Designing a minibinder for the biotin carboxyl carrier protein of Carnobacteriaceae acetyl-CoA carboxylase

Target sequence: MMSFEKIKELIQLVNQSEMMYVDIKTDDMHITLSKREQADLVHAPLSHNQTQTDSKQEISVVTNDETIPTQAISQGNIIESPLVGVAYLSPAPDLSPFKQVGDTVAVGDVLCIVEAMKIMNEIKSDVAGVVTEIMVDNQQIVEFGQPLFRIL

Starting binder: SRFMMRLAAALRVIRIVEEDARARGITPRVVEFDMKMHRATAILRLERASGEISYLPIPIRFRRHPGDPDDN

Predicted complex (target, then binder):
Amino acid sequence: MMSFEKIKELIQLVNQSEMMYVDIKTDDMHITLSKREQADLVHAPLSHNQTQTDSKQEISVVTNDETIPTQAISQGNIIESPLVGVAYLSPAPDLSPFKQVGDTVAVGDVLCIVEAMKIMNEIKSDVAGVVTEIMVDNQQIVEFGQPLFRIL
Amino acid sequence: SRFMMRLAAALRVIRIVEEDARARGITPRVVEFDMKMHRATAILRLERASGEISYLPIPIRFRRHPGDPDDN
């Protein structure tokens, strides 16, 4: 049975993230944590009102501070492996790599493949930029969270 | 990014399960982790001291926002 400390940590993690559901069923326990979309299921009859200050009125919203997000491209991003497996820098052993240092990448470009349990997982960039560093060798075993690429 | 924050959260779930398993004398090893925008699935291979092996799937779901891409 999972320890009380770990159960609390799981509950806190679910509450503090966008995770809505996780299920852990072992031979001696079954823990399901589910968080409903609050807008959908919340209407329990509540008789107490805790009014947040400030949500009173439409204050004149003169300053729409819709600052365009600053350029994520310039921040430098590390692309990490989402799984344990074998990294392949090219689509096949005899073909050119997907990307090399100095190459420009767009969002969604394949950077490498990580193979685990005969499942090929394409690792794609979630940012546009330039590959400044490749921190993995072809056919290297990689771990969860291991840095693979830096994109500036 | 939202994807990277969800990835970090999913990895924390896996770490919590691994730490609990190790505290109980079970050797955990992640053998699969599939991460998409709205869901993740991990499979852990659990080896007991007896040598008995079992596999633990951990399905995870994330909140959907309007306009989010499909998971396919």

All structures and binding effects described here are computed, and none is measured.

(1) The first candidate swaps Tyr55→Pro in the binder's third strand and is predicted to impair binding. Tyr55 makes no steady target contact, yet the candidate has no reliable docked pose. Proline lacks a backbone NH and may distort the strand here. The starting design remains the reference, the best design so far.

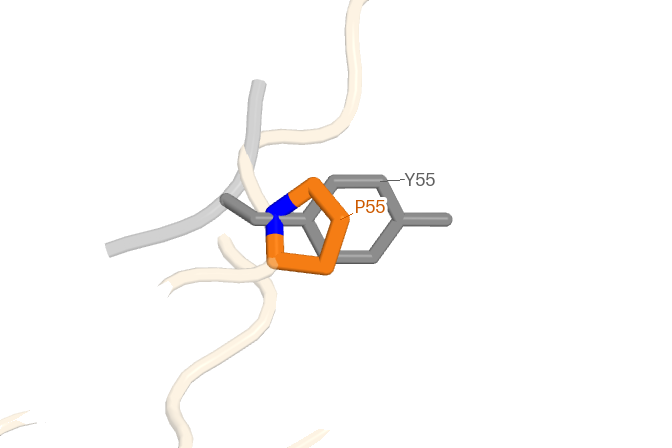
Tyr55→Pro on the earlier pose, old side chain gray and new orange; target residues, blue in these close-ups, are too distant to appear. Here and below, any dashes link polar atoms that lie close in one sampled model; the text goes by what most predictions agree on, which may be fewer bonds.

(2) Ile16→Pro with Phe33→Tyr is expected to hurt. Ile16, in the binder's first helix, rests against the target's Lys6, Glu9 and Leu10, while Phe33 has no steady contact. The complex becomes uncertain, plausibly because proline disrupts the helix, though the swaps are not separated.

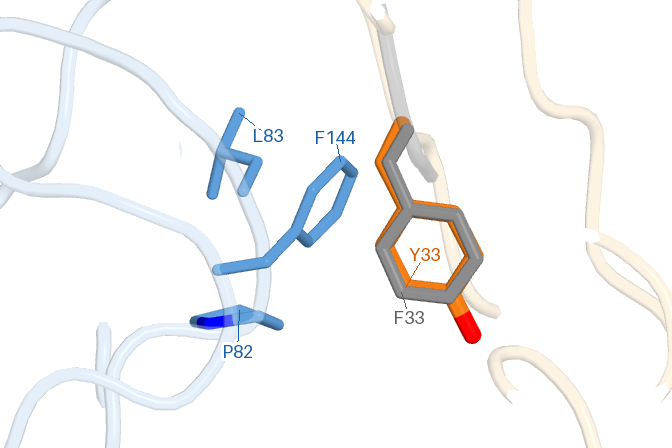
Phe33→Tyr on the earlier pose, with target Pro82, Leu83 and Phe144.

(3) Together, Arg24→Gln, Pro59→Asn and His65→Arg are predicted to diminish binding. In the reference, Arg24 forms a salt bridge with target Asp28, Pro59 lies against target Tyr21 and Asp23, and His65 hydrogen-bonds to target Glu18. Three contact points change at once, and with no trustworthy pose we cannot tell which matters.

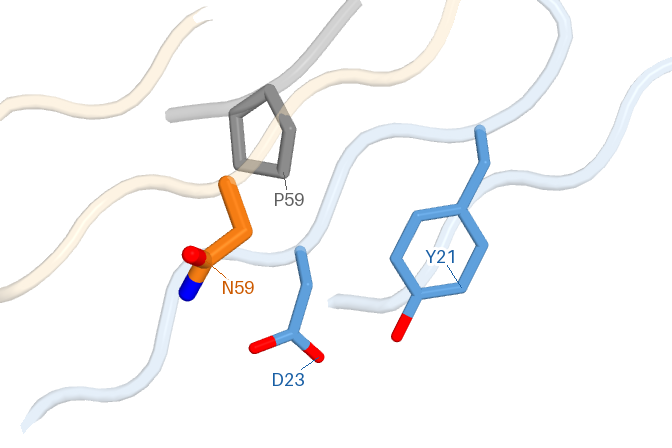
Pro59→Asn, with target Tyr21 and Asp23.

(4) Glu18→Arg and Pro57→Ser leave predicted binding about the same. Binder position 18 stays off the interface, and either residue at 57 only grazes target Asp23. The binder shifts, losing its Arg12 salt bridge to target Glu9 and its Arg6 packing against target Glu18. Neither swap is kept.

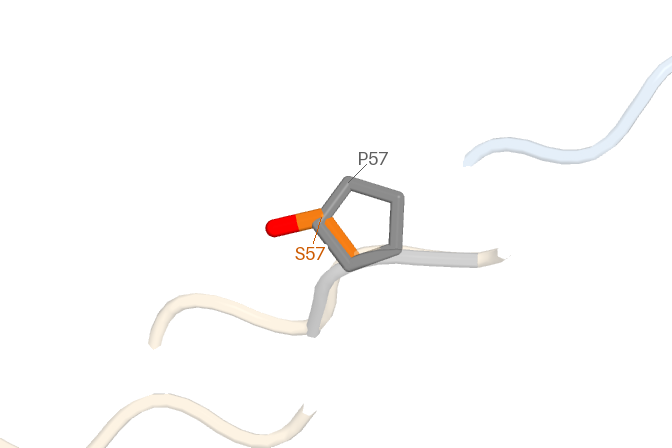
Pro57→Ser, with the old binder on the new pose and no target residue close enough to draw.

(5) Combining Glu19→Arg, Arg24→His and Arg61→Leu is expected to hurt. Binder Glu19 pairs with target Lys6, so arginine would turn that attraction into repulsion, even if it suits nearby target Glu9. The other swaps remove side chains that lie against target Met1 and Tyr21. Any could contribute, as no pose is well defined.

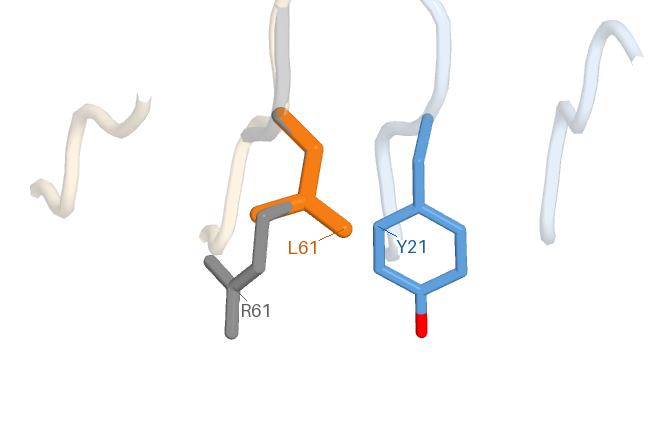
Arg61→Leu on the earlier pose, with target Tyr21.

(6) Val31→Thr, Tyr55→Pro and Pro59→Asn are together predicted to improve binding. Thr31 gives up valine's contact with target Met117, and Pro55 makes no steady contact. Asn59 loses proline's packing but keeps the backbone hydrogen bond to target Asp23. In the shifted pose, binder Pro57 gains a backbone bond to target Lys25, Ile58 meets target Ile24, and Asp20 adds a hydrogen bond to target Ser3, while Arg12 loses its salt bridge.

More extensive pairing between binder and target strands may explain the gain. No single swap earns the credit, and Tyr55→Pro alone was unfavorable, so context matters. All three enter the new reference.

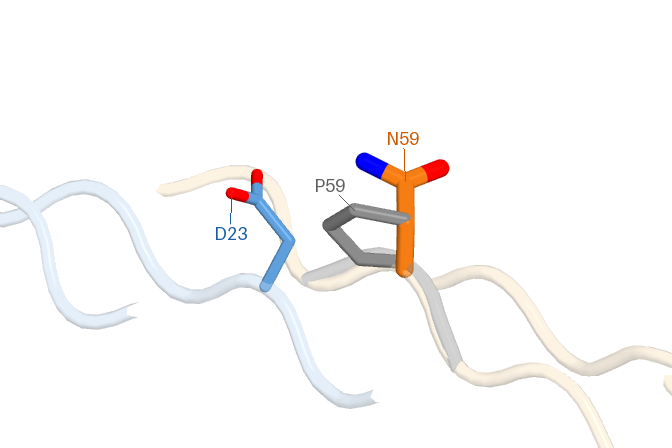
Pro59→Asn, with the old binder on the new pose and target Asp23.

(7) Ile14→Val, Asp20→Tyr and Arg61→Leu are predicted to impair binding severely. Ile14 has no steady contact, but Asp20 hydrogen-bonds to target Ser3 near the start of a helix, a setting that suits a short carboxylate better than a bulky ring. Losing Arg61's packing against target Tyr21 may also contribute. The candidate cannot be placed reliably.

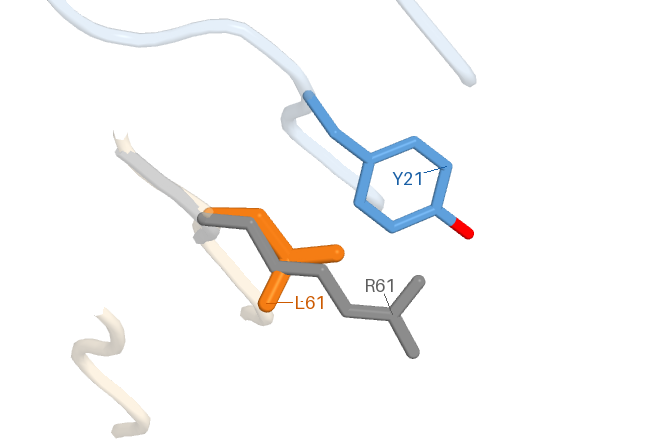
Arg61→Leu on the earlier pose, beside target Tyr21.

(8) The single swap Leu56→Lys is expected to hurt greatly. Leu56, on the binder's pairing strand, sits against target Ile24 and Thr26, and with lysine no dependable pose emerges. The likely cost is putting a charge where a nonpolar side chain covered a nonpolar surface.

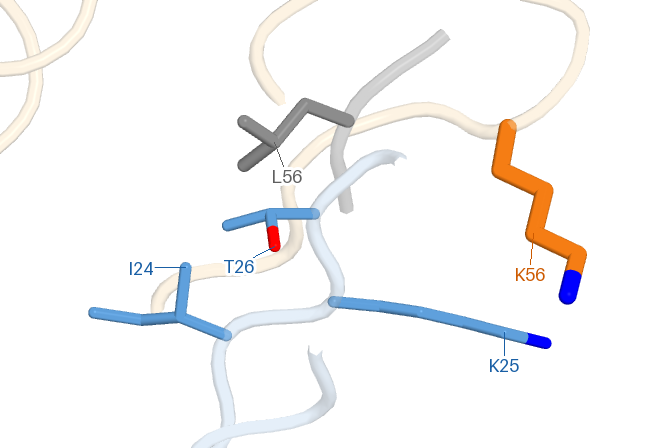
Leu56→Lys on the earlier pose, with target Ile24, Lys25 and Thr26.

(9) With Leu7→Val and Phe33→Leu, predicted binding is essentially unchanged. Neither binder position touches the target steadily before or after, although the pose moves. Both swaps preserve hydrophobic character, which may be why they are tolerated. The reference stands.

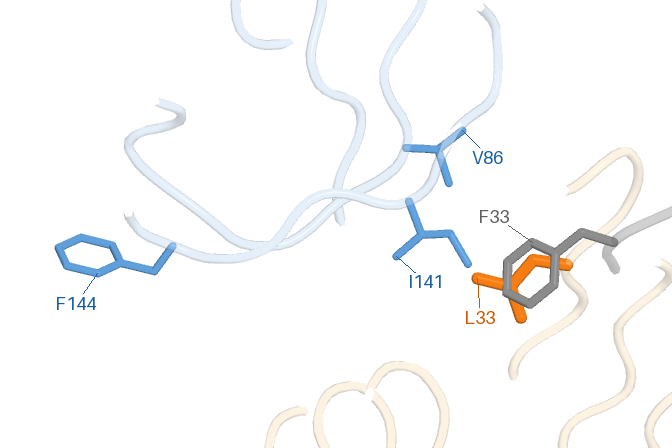
Phe33→Leu, with target Val86, Ile141 and Phe144.

(10) Arg22→Met, Pro57→Ser and Phe62→Arg are predicted to diminish binding sharply. Arg22 has no steady contact, Pro57 pairs with target Lys25, and Phe62 covers target Met19. Replacing that ring with a charge is a plausible cause, but the pose is unresolved and the swaps are not isolated.

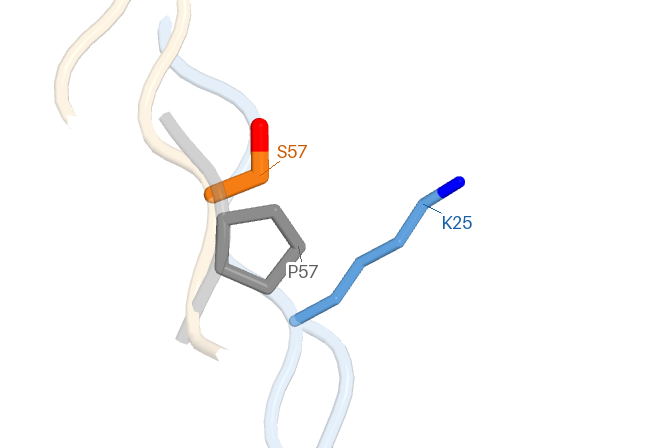
Pro57→Ser, with target Lys25.

(11) Ile16→Leu, Asp20→Glu and Arg63→Lys are expected to hurt considerably. Each is conservative, but each alters a contact: Ile16 with the target helix, Asp20 with target Ser3, and Arg63 with target Met20. The docking becomes uncertain, suggesting that shape or reach matters at one or more of these positions.

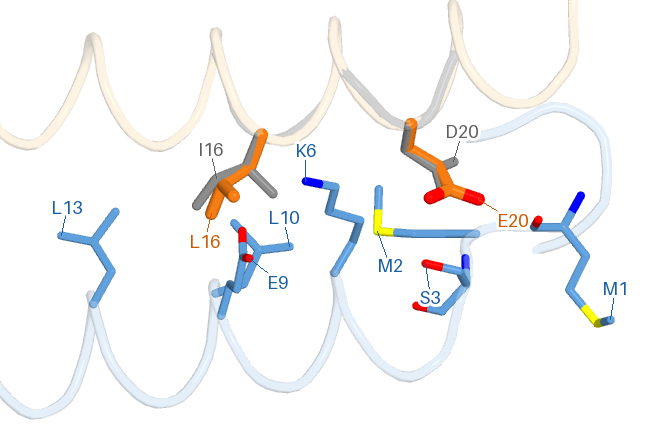
Asp20→Glu and Ile16→Leu on the earlier pose, with target Met1, Met2, Ser3, Lys6, Glu9, Leu10 and Leu13.

(12) Ala9→Asp with Arg24→Gln is predicted to boost binding. Both lie in the binder's first helix. Ala9 only brushes target Leu13, Ser17 and Met19, whereas the longer Asp9 packs against Met19 as the pose adjusts. Gln24 loses arginine's packing on target Met1 but keeps the hydrogen bond to its backbone. These modest changes do not clearly explain the gain, and both swaps join the reference.

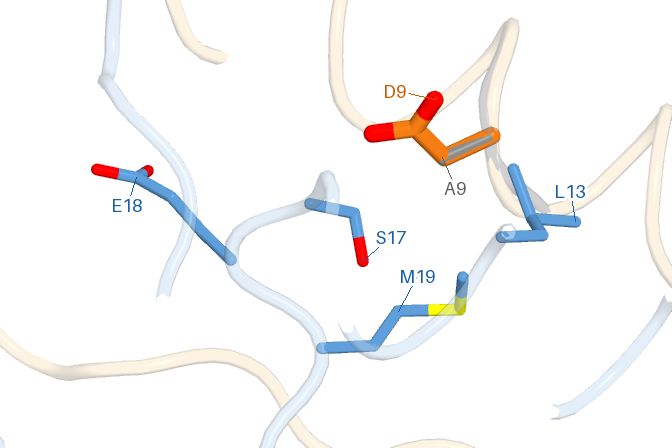
Ala9→Asp, with the old binder on the new pose and target Leu13, Ser17, Glu18 and Met19.

(13) Met4→Lys, Thr31→Leu and Ile60→Trp are predicted to impair binding heavily. Of the three, only Ile60 contacts the target steadily, fitting against Met19 and Val22. Tryptophan may be too large there, though this is inference, with three swaps and no credible pose.

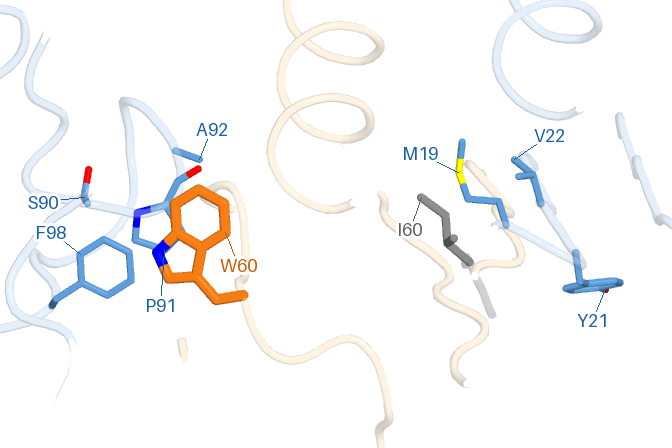
Ile60→Trp on the earlier pose, with target Met19, Tyr21, Val22, Ser90, Pro91, Ala92 and Phe98.

(14) Glu32→Met with Phe33→Leu is expected to hurt substantially. Neither position, in the binder's first strand, makes steady contact before or after. The pose shifts and binder Arg6 stops packing against target Glu18, which hardly accounts for so large a drop. Leu33 was tolerated in candidate 9, so suspicion falls on Met32 or the combination.

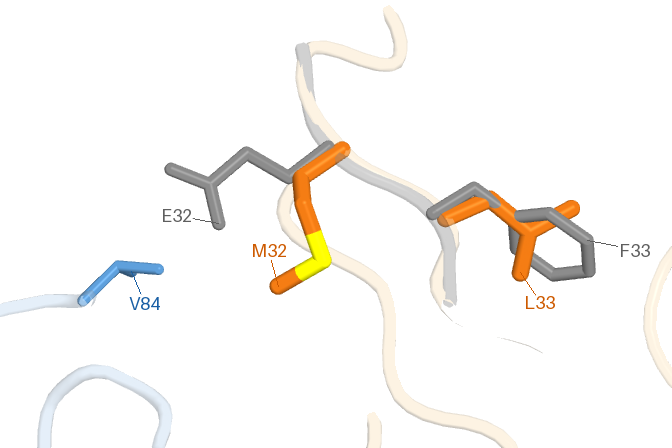
Phe33→Leu and Glu32→Met, with the old binder on the new pose and target Val84.

(15) Ala8→Leu, Phe33→Met and Phe62→Trp make little difference to predicted binding. Binder positions 8 and 33 remain without steady contacts. Trp62 keeps the contact with target Met19 and also reaches target Glu18, so a larger ring appears to fit. Elsewhere, binder Ile16 and His65 gain packing while Arg6 loses some. The swaps are not carried forward.

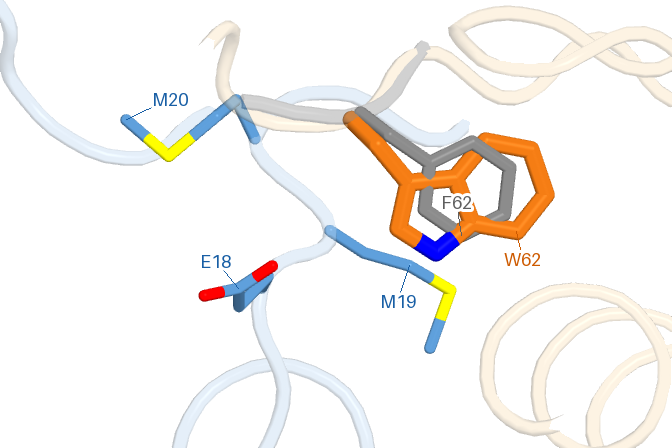
Phe62→Trp, with the old binder on the new pose and target Glu18, Met19 and Met20.

(16) On its own, Pro57→Ser is predicted to boost binding strongly. Ser57 keeps the backbone hydrogen bond to target Lys25 and loses proline's packing against it, with a shift in pose. Serine restores a backbone NH and frees the backbone, which may let the strands pair more comfortably, although no added bond appears at this position.

The same swap was in candidate 4, before this position paired with Lys25, and in candidate 10, where its companions may have masked a benefit. This candidate becomes the reference.

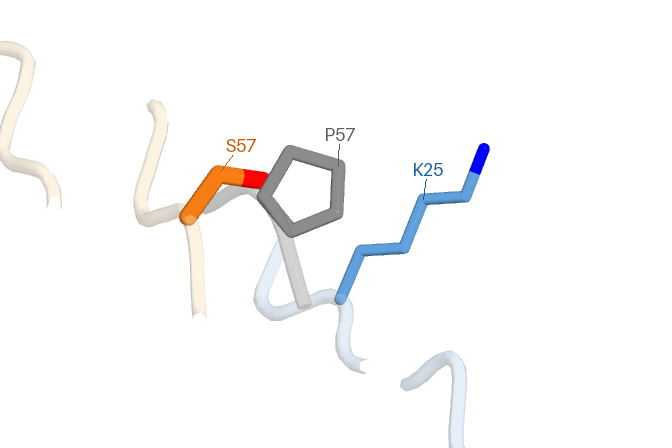
Pro57→Ser, beside target Lys25.

(17) Val13→Tyr is predicted to diminish binding greatly. Val13, in the binder's first helix, nestles against target Leu10 and Met19. Tyrosine also reaches target Leu13, Val22 and Ile24, and in the shifted pose binder Arg2 gains a salt bridge to target Glu18. More contact need not mean a better fit: the large ring and its hydroxyl probably crowd this nonpolar patch.

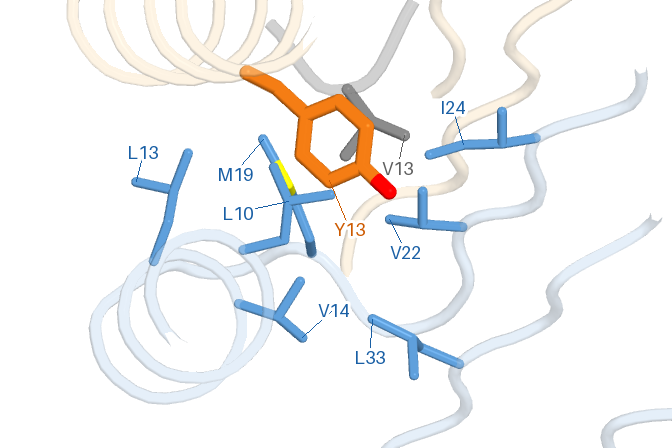
Val13→Tyr, with target Leu10, Leu13, Val14, Met19, Val22, Ile24 and Leu33.

The best design overall is candidate 16, carrying Ala9→Asp, Arg24→Gln, Val31→Thr, Tyr55→Pro, Pro57→Ser and Pro59→Asn. Its interface is confidently modelled, and it is predicted to bind far better than the starting design.

Final binder: SRFMMRLADALRVIRIVEEDARAQGITPRVTEFDMKMHRATAILRLERASGEISPLSINIRFRRHPGDPDDN

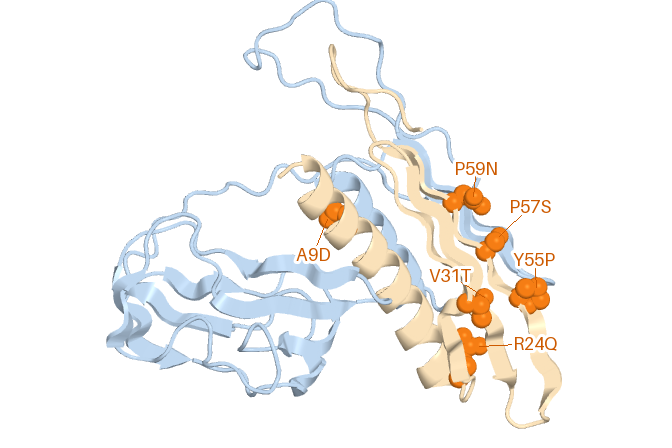
The final complex, target pale blue and binder pale orange, with side chains that differ from the start as orange spheres.

For this target, the predictions favor a binder that pairs a strand with target residues 20 to 25 and lays a helix against the target's N-terminal helix. Along the strand, binder positions 57, 59 and 61 supply backbone hydrogen bonds, with serine preferred to proline at 57. Between them, the favored side chains are nonpolar: Leu56 and Ile58 against target Ile24, Ile60 against target Met19 and Val22, and an aromatic at 62 against Met19.

On the binder helix, the predictions favor compact Val13 and Ile16 against target Leu10, with acidic Glu19 and Asp20 facing target Lys6 and Ser3. Binder Arg6 and Arg63 add salt bridges to target Glu18 and Glu37, though their value is untested in isolation.

The clearest things to avoid are lysine at binder position 56 and tyrosine at 13. Combined swaps also suggest caution about changing Ile16, Asp20 or Arg61, enlarging Ile60, or putting a charge at 62.